Student: What stands out at this site on the target, an archaeal Roadblock/LAMTOR2 domain-containing protein?

Tutor: A glutamate on a helix, which all three CDR loops of the starting nanobody reach. All structures and binding outcomes here come from computation, and none from measurement.

Student: Here is the target: MRGEIVSEIASVEGVLWSAITSNEGFVEEVRGAPAKFLESTASLLPTMIESVGPILSNVNLGEQNMVTIIGENGSIAISRINLQYSLVTQMDEGANLGLIRRFMSESVDRLRPIMN

And the starting nanobody: QVKLEESGGGSVQAGGSLRLSCAASGHIGSIISMGWFRQVPGKEREGVARIITDDGITWYADSVRDRFTISQDNAKNTVYLQMNSLKLEDTAIYYCTLLDESIITGRLDDYVWGQGTQVTVSS

This is the structural model for those sequences.
């Protein structure tokens, strides 16, 4: 079930891969064509969460929902599933970021009830 | 293909230490990472510690940080998990895992898994 949800995201045009990661940086599920750097990237998730939290609090934005990092050659979107897990998607520069972020939000709503 | 052999598990009293070893053998390409997951029966497995072979980057579950240390011997394709200050909640089956570059097919279920070694912590 969760693998099918991740596979659907990974099938969207411009998506390189999508993964469920623990918020401690351990990859649980991945679909698509991840680069060999997936794990080292996921390992930075705790640092990102710790850094983003105070920013959200200082400007009164509530709990982290989604973080998007846009580079010269594409983007990574990180959407919170719950206290333990996040959904992470890497896209190339041609991807429709708005569509993919909406699809990820819908996917998180489907994942949350089946993930402890 | 690739085979993992875990050793060093066993029983220990709370506050004690154990050292797990995991040696990779067989048809190995270029190892990307090695590490440890653990599972308490009836619960989902959880990541414990992982190391990236090339640059030595490590990370740990919050519950074991500062108590467990992962290290590697690249010449022997072996990783170690030094477990100090053991607690009752560390009781689990510990699985060594390995990711090899030659078997990346777009899934992390491409990890090679060991058979597991039992760690039991008693009071």

How do they meet?

Tutor: We number each chain sequentially, without an antibody scheme. The glutamate is the target's Glu39. It takes hydrogen bonds from the binder's Ser33 and Tyr111 and forms a salt bridge with the binder's Arg50. Nearby, the binder's Trp59 lies against the target's Phe26, and its Leu108 against the target's Val27, Val30 and Leu38. This is our initial working design, and each variant is compared with the working design of the moment.

Student: How would Asp110Glu, in CDR3, change the interaction with the target?

Tutor: It is predicted to weaken it greatly. Asp110 has no steady target contact, yet with glutamate the complex has no reliable modelled arrangement. The charge is the same and the side chain only one carbon longer, so the contacts don't explain the loss.

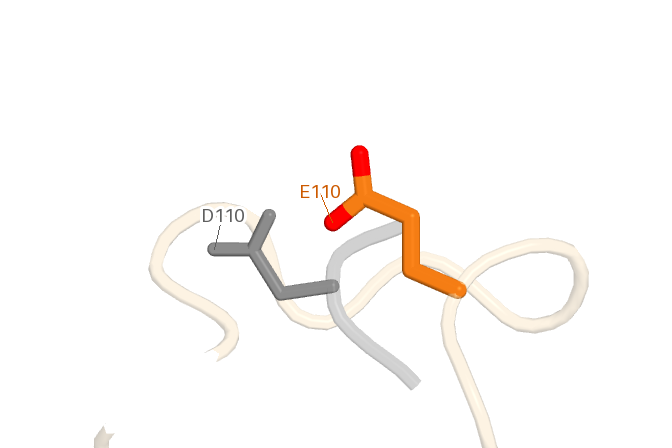
Asp110Glu, with no target residue near enough to draw; close-ups show the old side chain in gray, the new one in orange and target residues in blue. Here and below, any dashes link polar atoms that lie close in one sampled model; the discussion ignores those that don't recur across predictions.

Student: Does the Leu99Ile variant, also in CDR3, lose affinity?

Tutor: Yes, a great deal of predicted affinity is lost. Leu99 only grazes the target's Glu39, and with isoleucine the nanobody can't be placed with confidence. Isoleucine branches closer to the backbone, which may disturb the base of the loop.

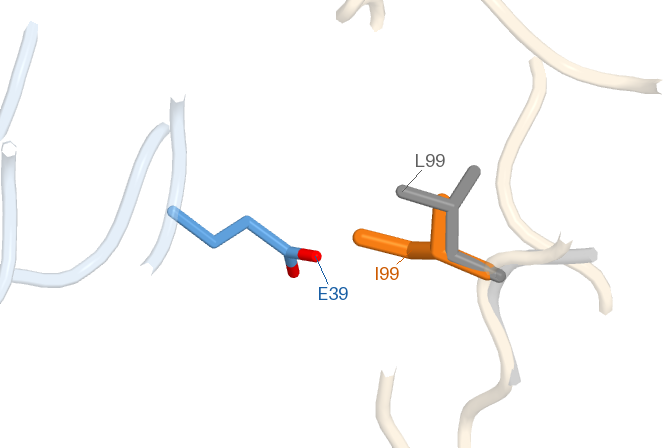
Leu99Ile laid onto the earlier design's pose, with the target's Glu39.

Student: Suppose I claim that Ile57Pro, in CDR2, gives a better binder than the working design. Do you agree?

Tutor: I disagree; it is expected to bind far worse. Ile57 makes no lasting contact with the target, and the proline variant finds no convincing placement. Proline restricts the backbone and lacks an amide hydrogen, so it may distort the segment carrying the binder's Arg50 and Trp59.

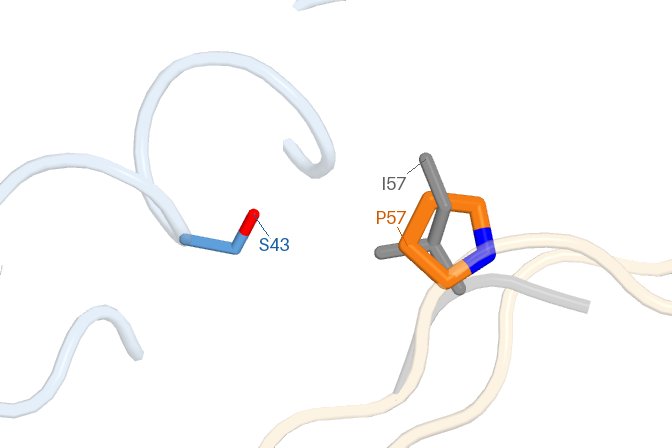
Ile57Pro overlaid on the earlier design's pose, with the target's Ser43.

Student: Would you rate Trp59His, in CDR2, as positive, negative or null for affinity?

Tutor: Positive, most likely, going by the prediction. Tryptophan hydrogen-bonds to the backbone of the target's Gly25 and rests against Gly25, Phe26, Glu39 and Ser43. Histidine bonds to the backbone of Glu24 instead, while staying against Phe26 and Ser43.

The nanobody also shifts. Its Phe37 meets the target's Glu28, its Leu99 reaches Val30, and its Arg50 bonds to the backbone of Glu39, although its Tyr111 stops packing against that glutamate. A smaller ring that still donates a hydrogen bond may let the binder settle better along the target's strand. His59 joins the working design.

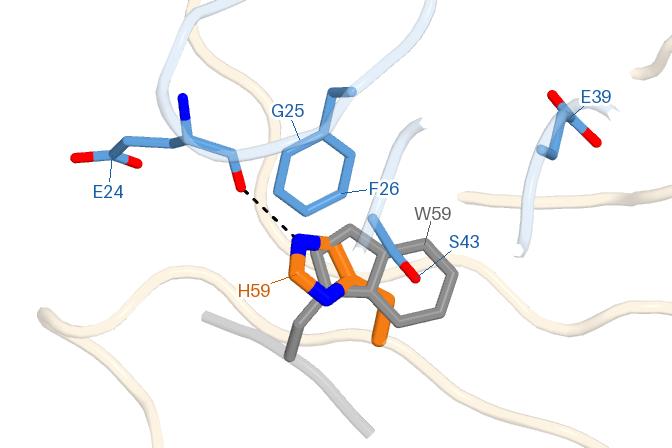
Trp59His with the target's Glu24, Gly25, Phe26, Glu39 and Ser43.

Student: Is binding diminished in the Gly106Asn variant, in CDR3?

Tutor: Yes, predicted binding is severely diminished. Gly106 just brushes the target's Pro34, and asparagine leaves no trustworthy model of the complex. Perhaps the loop needs glycine's backbone freedom, or has no room for a side chain there.

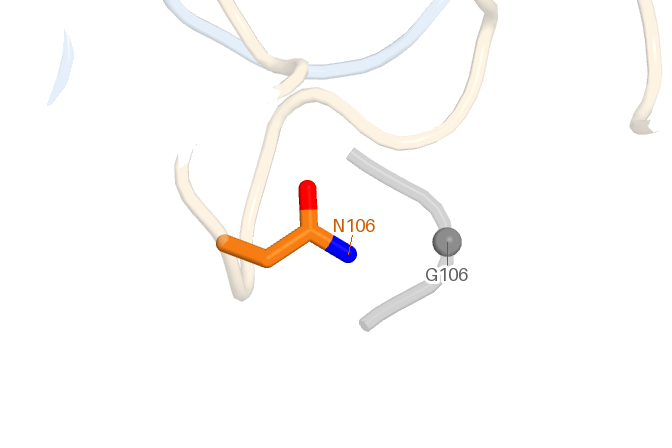
Gly106Asn laid onto the earlier design's pose, with no target residue close enough to show.

Student: With Tyr111Asp, in CDR3, would you call the result a stronger or weaker binder?

Tutor: Much weaker, as modelled. Tyrosine lies across the target's Val27, Glu28 and Val30 and hydrogen-bonds to Glu39. Aspartate gives all this up and sits near the target's Glu29, negative beside negative. The binder moves, and its Leu108 loses both its contact with Val30 and a backbone hydrogen bond to Gly32. Repulsion from this acidic stretch plausibly contributes.

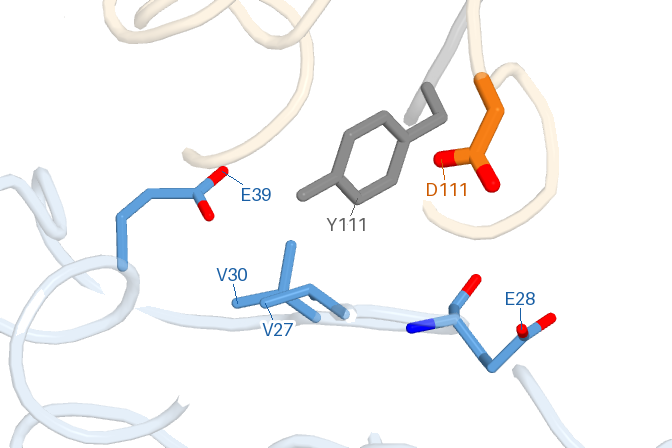
Tyr111Asp with the target's Val27, Glu28, Val30 and Glu39.

Student: What would Leu99Asn do to the interaction?

Tutor: It would weaken it sharply, according to the prediction. Leu99 now rests on the target's Val30, whereas asparagine only skims Glu39. The nanobody shifts, pulling its Phe37 off Glu28 and costing its Arg50 some of its hold on Glu39. A polar amide is a poor partner for valine. Since isoleucine also fared badly, leucine's shape may matter as well as its hydrophobicity.

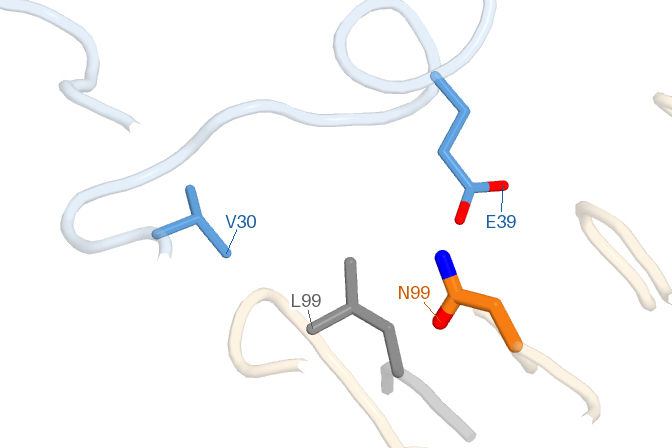
Leu99Asn with the target's Val30 and Glu39.

Student: Does Arg107Leu, in CDR3, cost affinity?

Tutor: Yes, the computed loss is large. Arginine lies against the target's Gly32, which leucine hardly reaches. The binder repositions and gains a salt bridge from its Glu44 to the target's Arg2, but its Leu99 leaves Val30 and its Glu101 leaves Pro34. The shorter, uncharged side chain seems unable to keep CDR3 in place.

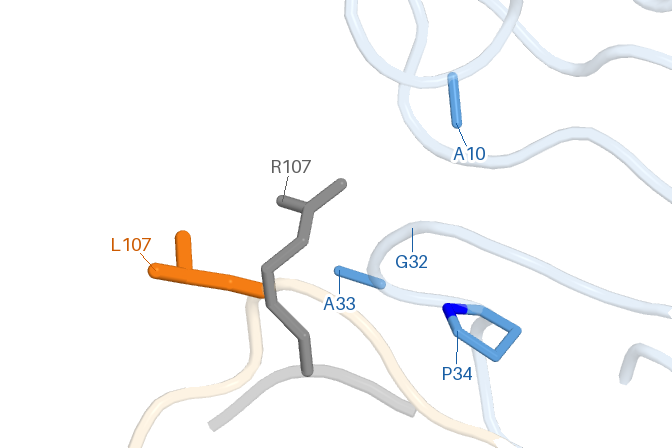
Arg107Leu with the target's Ala10, Gly32, Ala33 and Pro34.

Student: My claim is that Tyr111Lys binds better than the working design. Agree or disagree?

Tutor: Agree, it is predicted to bind better. Tyrosine's packing along the strand and its hydrogen bond to Glu39 give way to a hydrogen bond from lysine to the backbone of the target's Val27. Meanwhile the binder's Ser33 closes up against Glu39, and its Ala61 against Phe26.

Aspartate also removed the ring, with the opposite result. I infer that this spot, near the target's Glu28, Glu29 and Glu39, suits a long, positive hydrogen-bond donor. The working design now carries His59 and Lys111.

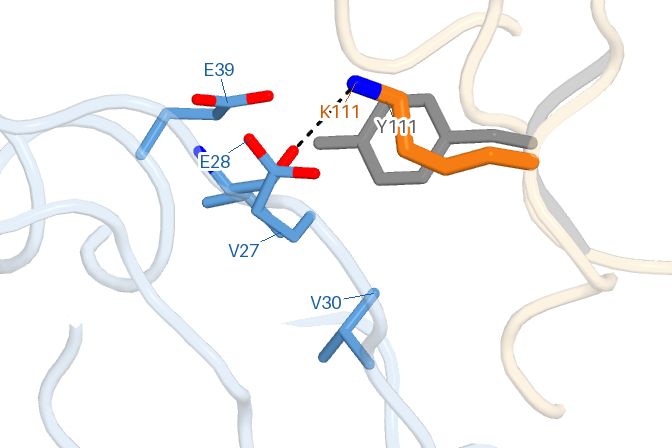
Tyr111Lys with the target's Val27, Glu28, Val30 and Glu39.

Student: Is Leu108Ile, in CDR3, positive, negative or null for affinity?

Tutor: Most likely null in the prediction. Leucine fits against the target's Val30, Gly32, Ala33 and Pro34. Isoleucine keeps Val30 and trades the others for Ala35. Both make the backbone-to-backbone hydrogen bond with Gly32, so that bond and a hydrophobic partner for Val30 may be what counts. With no gain, Leu108 stays.

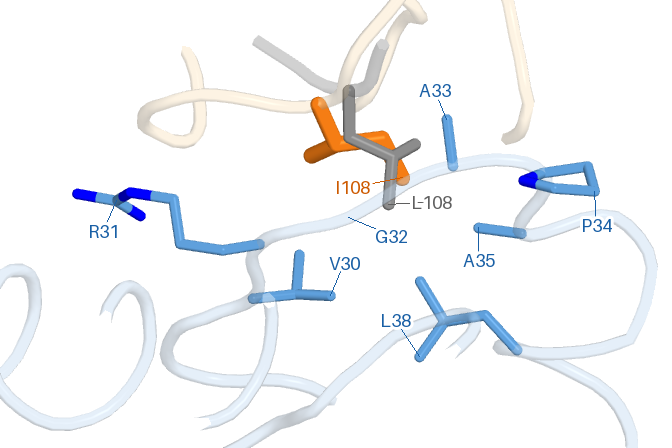
Leu108Ile with the target's Val30, Arg31, Gly32, Ala33, Pro34, Ala35 and Leu38.

Student: Does Arg107Lys diminish binding?

Tutor: No, modelled binding is about the same. Lysine touches the target's Gly32 and Pro34 only lightly, where arginine lies firmly on Gly32, but the other contacts hold. Unlike leucine, it keeps the length and positive charge, which may be enough. The working design retains Arg107.

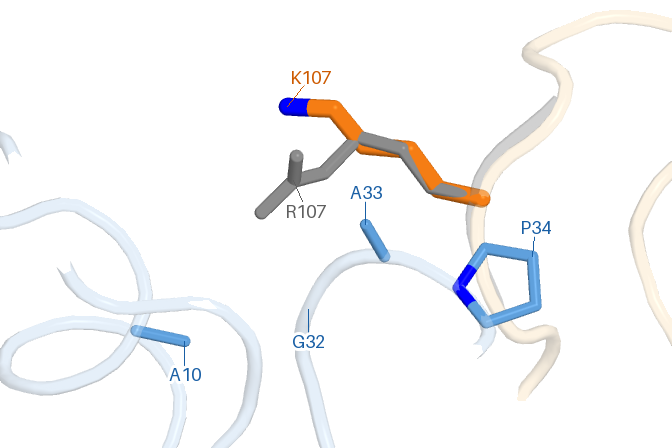
Arg107Lys with the target's Ala10, Gly32, Ala33 and Pro34.

Student: Would His59Tyr make a stronger or weaker binder?

Tutor: A far weaker one, by prediction. Tyrosine keeps the contact with the target's Ser43 but loses Phe26 and the hydrogen bond to the Glu24 backbone. The binder's Ala61 also leaves Phe26, and a new bond from its Arg50 to the Gly25 backbone evidently doesn't compensate. Histidine is favored over both larger aromatics, suggesting that ring size and donor position matter here.

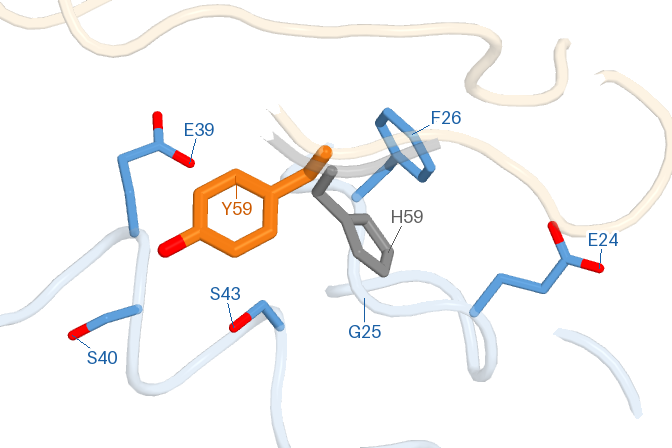
His59Tyr with the target's Glu24, Gly25, Phe26, Glu39, Ser40 and Ser43.

Student: How would Arg107Leu change the interaction now that Lys111 is present?

Tutor: It is still expected to weaken it, plainly though less drastically. Arginine's contact with Gly32 goes, and leucine finds no stable replacement. Again the binder's Leu99 comes off the target's Val30 and its Glu101 off Pro34, while its Asp110 ends up near the like-charged Glu29. The repeated losses suggest that position 107 helps position the rest of the loop.

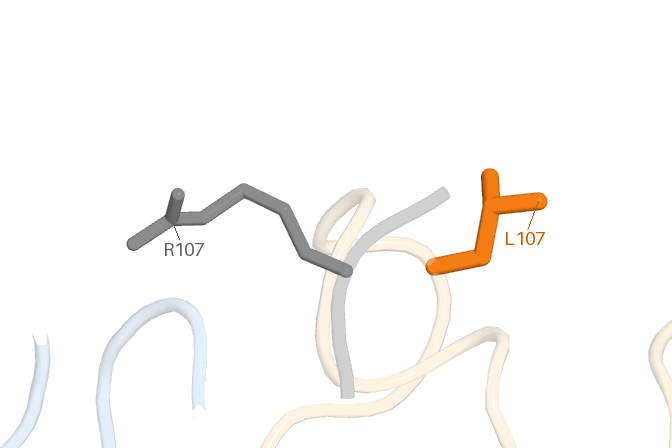
Arg107Leu with the old binder laid onto the new pose and no target residue near enough to draw.

Student: Does the Ser33Arg variant, in CDR1, lose affinity?

Tutor: Yes, predicted affinity falls steeply. Serine sits against the target's Glu39 and hydrogen-bonds to it, while arginine yields no dependable binding arrangement. Opposite charges attract, but the binder's Arg50 already pairs with this glutamate, and there is probably no room for so long a side chain in serine's place.

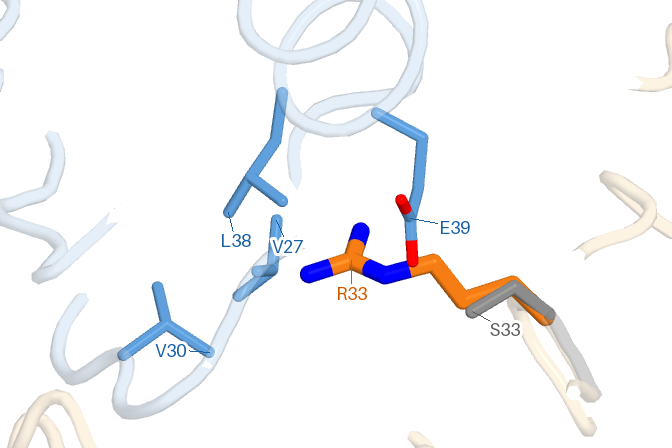
Ser33Arg overlaid on the earlier design's pose, with the target's Val27, Val30, Leu38 and Glu39.

Student: Say I claim that Arg107Gly improves on the working design. Do you agree?

Tutor: I disagree; it binds worse in the model. Glycine doesn't maintain arginine's contact with Gly32. The binder's Leu99 and Leu108 both lose the target's Val30, and its Glu101 loses Pro34, though its Asp62 gains a backbone hydrogen bond to Glu24. Of the residues tried at 107, only the long, positive ones hold up. Neither shows a salt bridge, so a role for charge remains an inference.

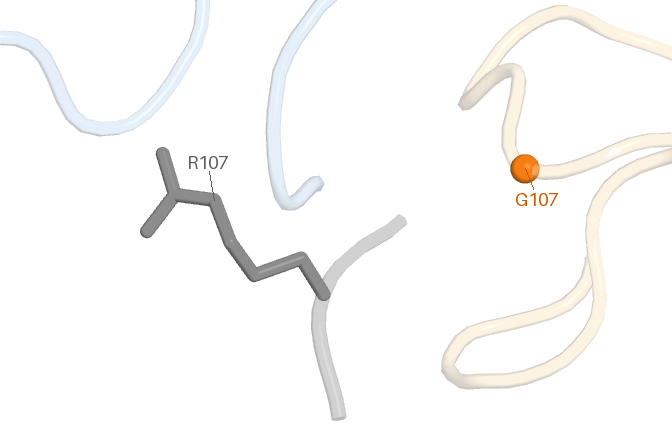
Arg107Gly with the old binder laid onto the new pose and no target residue within drawing range.

Student: How do you rate Arg50Trp, in CDR2: positive, negative or null?

Tutor: Negative, most likely, with a clear drop in predicted affinity. Arginine packs against the target's Phe26 and Glu39 and forms the salt bridge. Tryptophan still touches both, adds Ser43 and hydrogen-bonds to the Gly25 backbone, but it can't pair with the glutamate's charge. That pairing appears to be worth more than the added contacts.

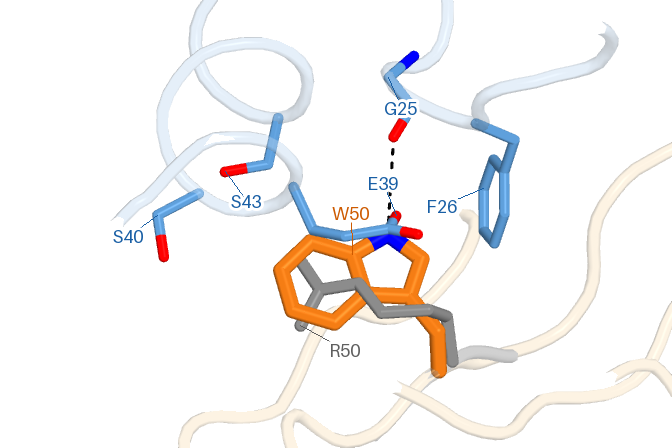
Arg50Trp with the target's Gly25, Phe26, Glu39, Ser40 and Ser43.

Student: Is binding diminished by Glu101Tyr, in CDR3?

Tutor: No, it is predicted to be essentially unchanged. Glutamate and tyrosine both rest on the target's Pro34, so this contact seems to need neither a charge nor a ring. Glu101 stays.

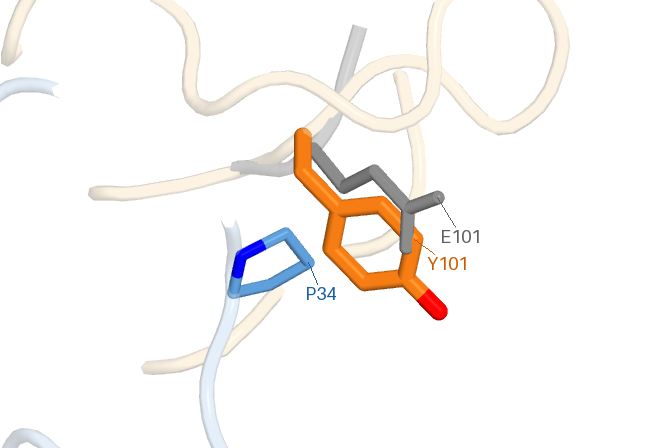
Glu101Tyr with the target's Pro34.

Student: Which design comes out best overall?

Tutor: The one carrying Trp59His and Tyr111Lys. It is predicted to bind far better than the starting nanobody, and its interface is modelled with confidence.

Its sequence is: QVKLEESGGGSVQAGGSLRLSCAASGHIGSIISMGWFRQVPGKEREGVARIITDDGITHYADSVRDRFTISQDNAKNTVYLQMNSLKLEDTAIYYCTLLDESIITGRLDDKVWGQGTQVTVSS

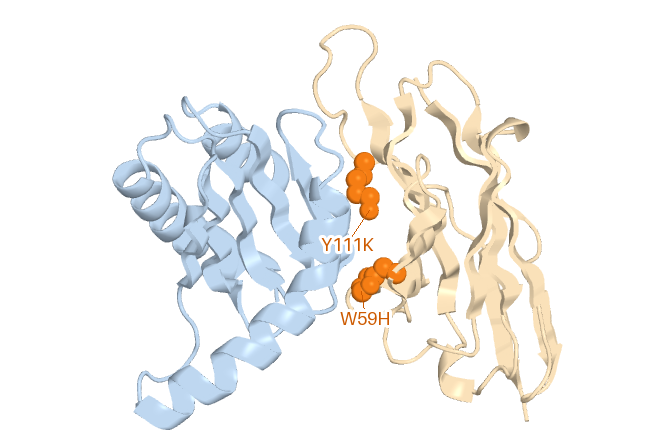
The whole final complex, with the target in pale blue, the binder in pale orange and the side chains that differ from the start as orange spheres.

Student: So what does this target want from a binder?

Tutor: At the target's Glu39, the predictions favor a small hydrogen-bonding residue at binder position 33 and an arginine salt bridge from 50. Along the target's Glu24 to Val27, they favor donors that reach the backbone: a compact histidine at 59, which also rests on Phe26, and lysine at 111.

The target's Val30 is best met by leucine at binder position 99 and leucine or isoleucine at 108, whose backbone bonds to Gly32. Arginine or lysine suits 107, while 101 accepts either glutamate or tyrosine.

The predictions argue against a long side chain at 33, larger rings at 59, an acid at 111 and losing the positive residue at 50 or 107. They also favor leaving the binder's Ile57, Gly106 and Asp110 alone. Each had little or no target contact when changed, yet each substitution brought a large predicted loss. In the best design, Asp110 also forms a salt bridge with the target's Arg31.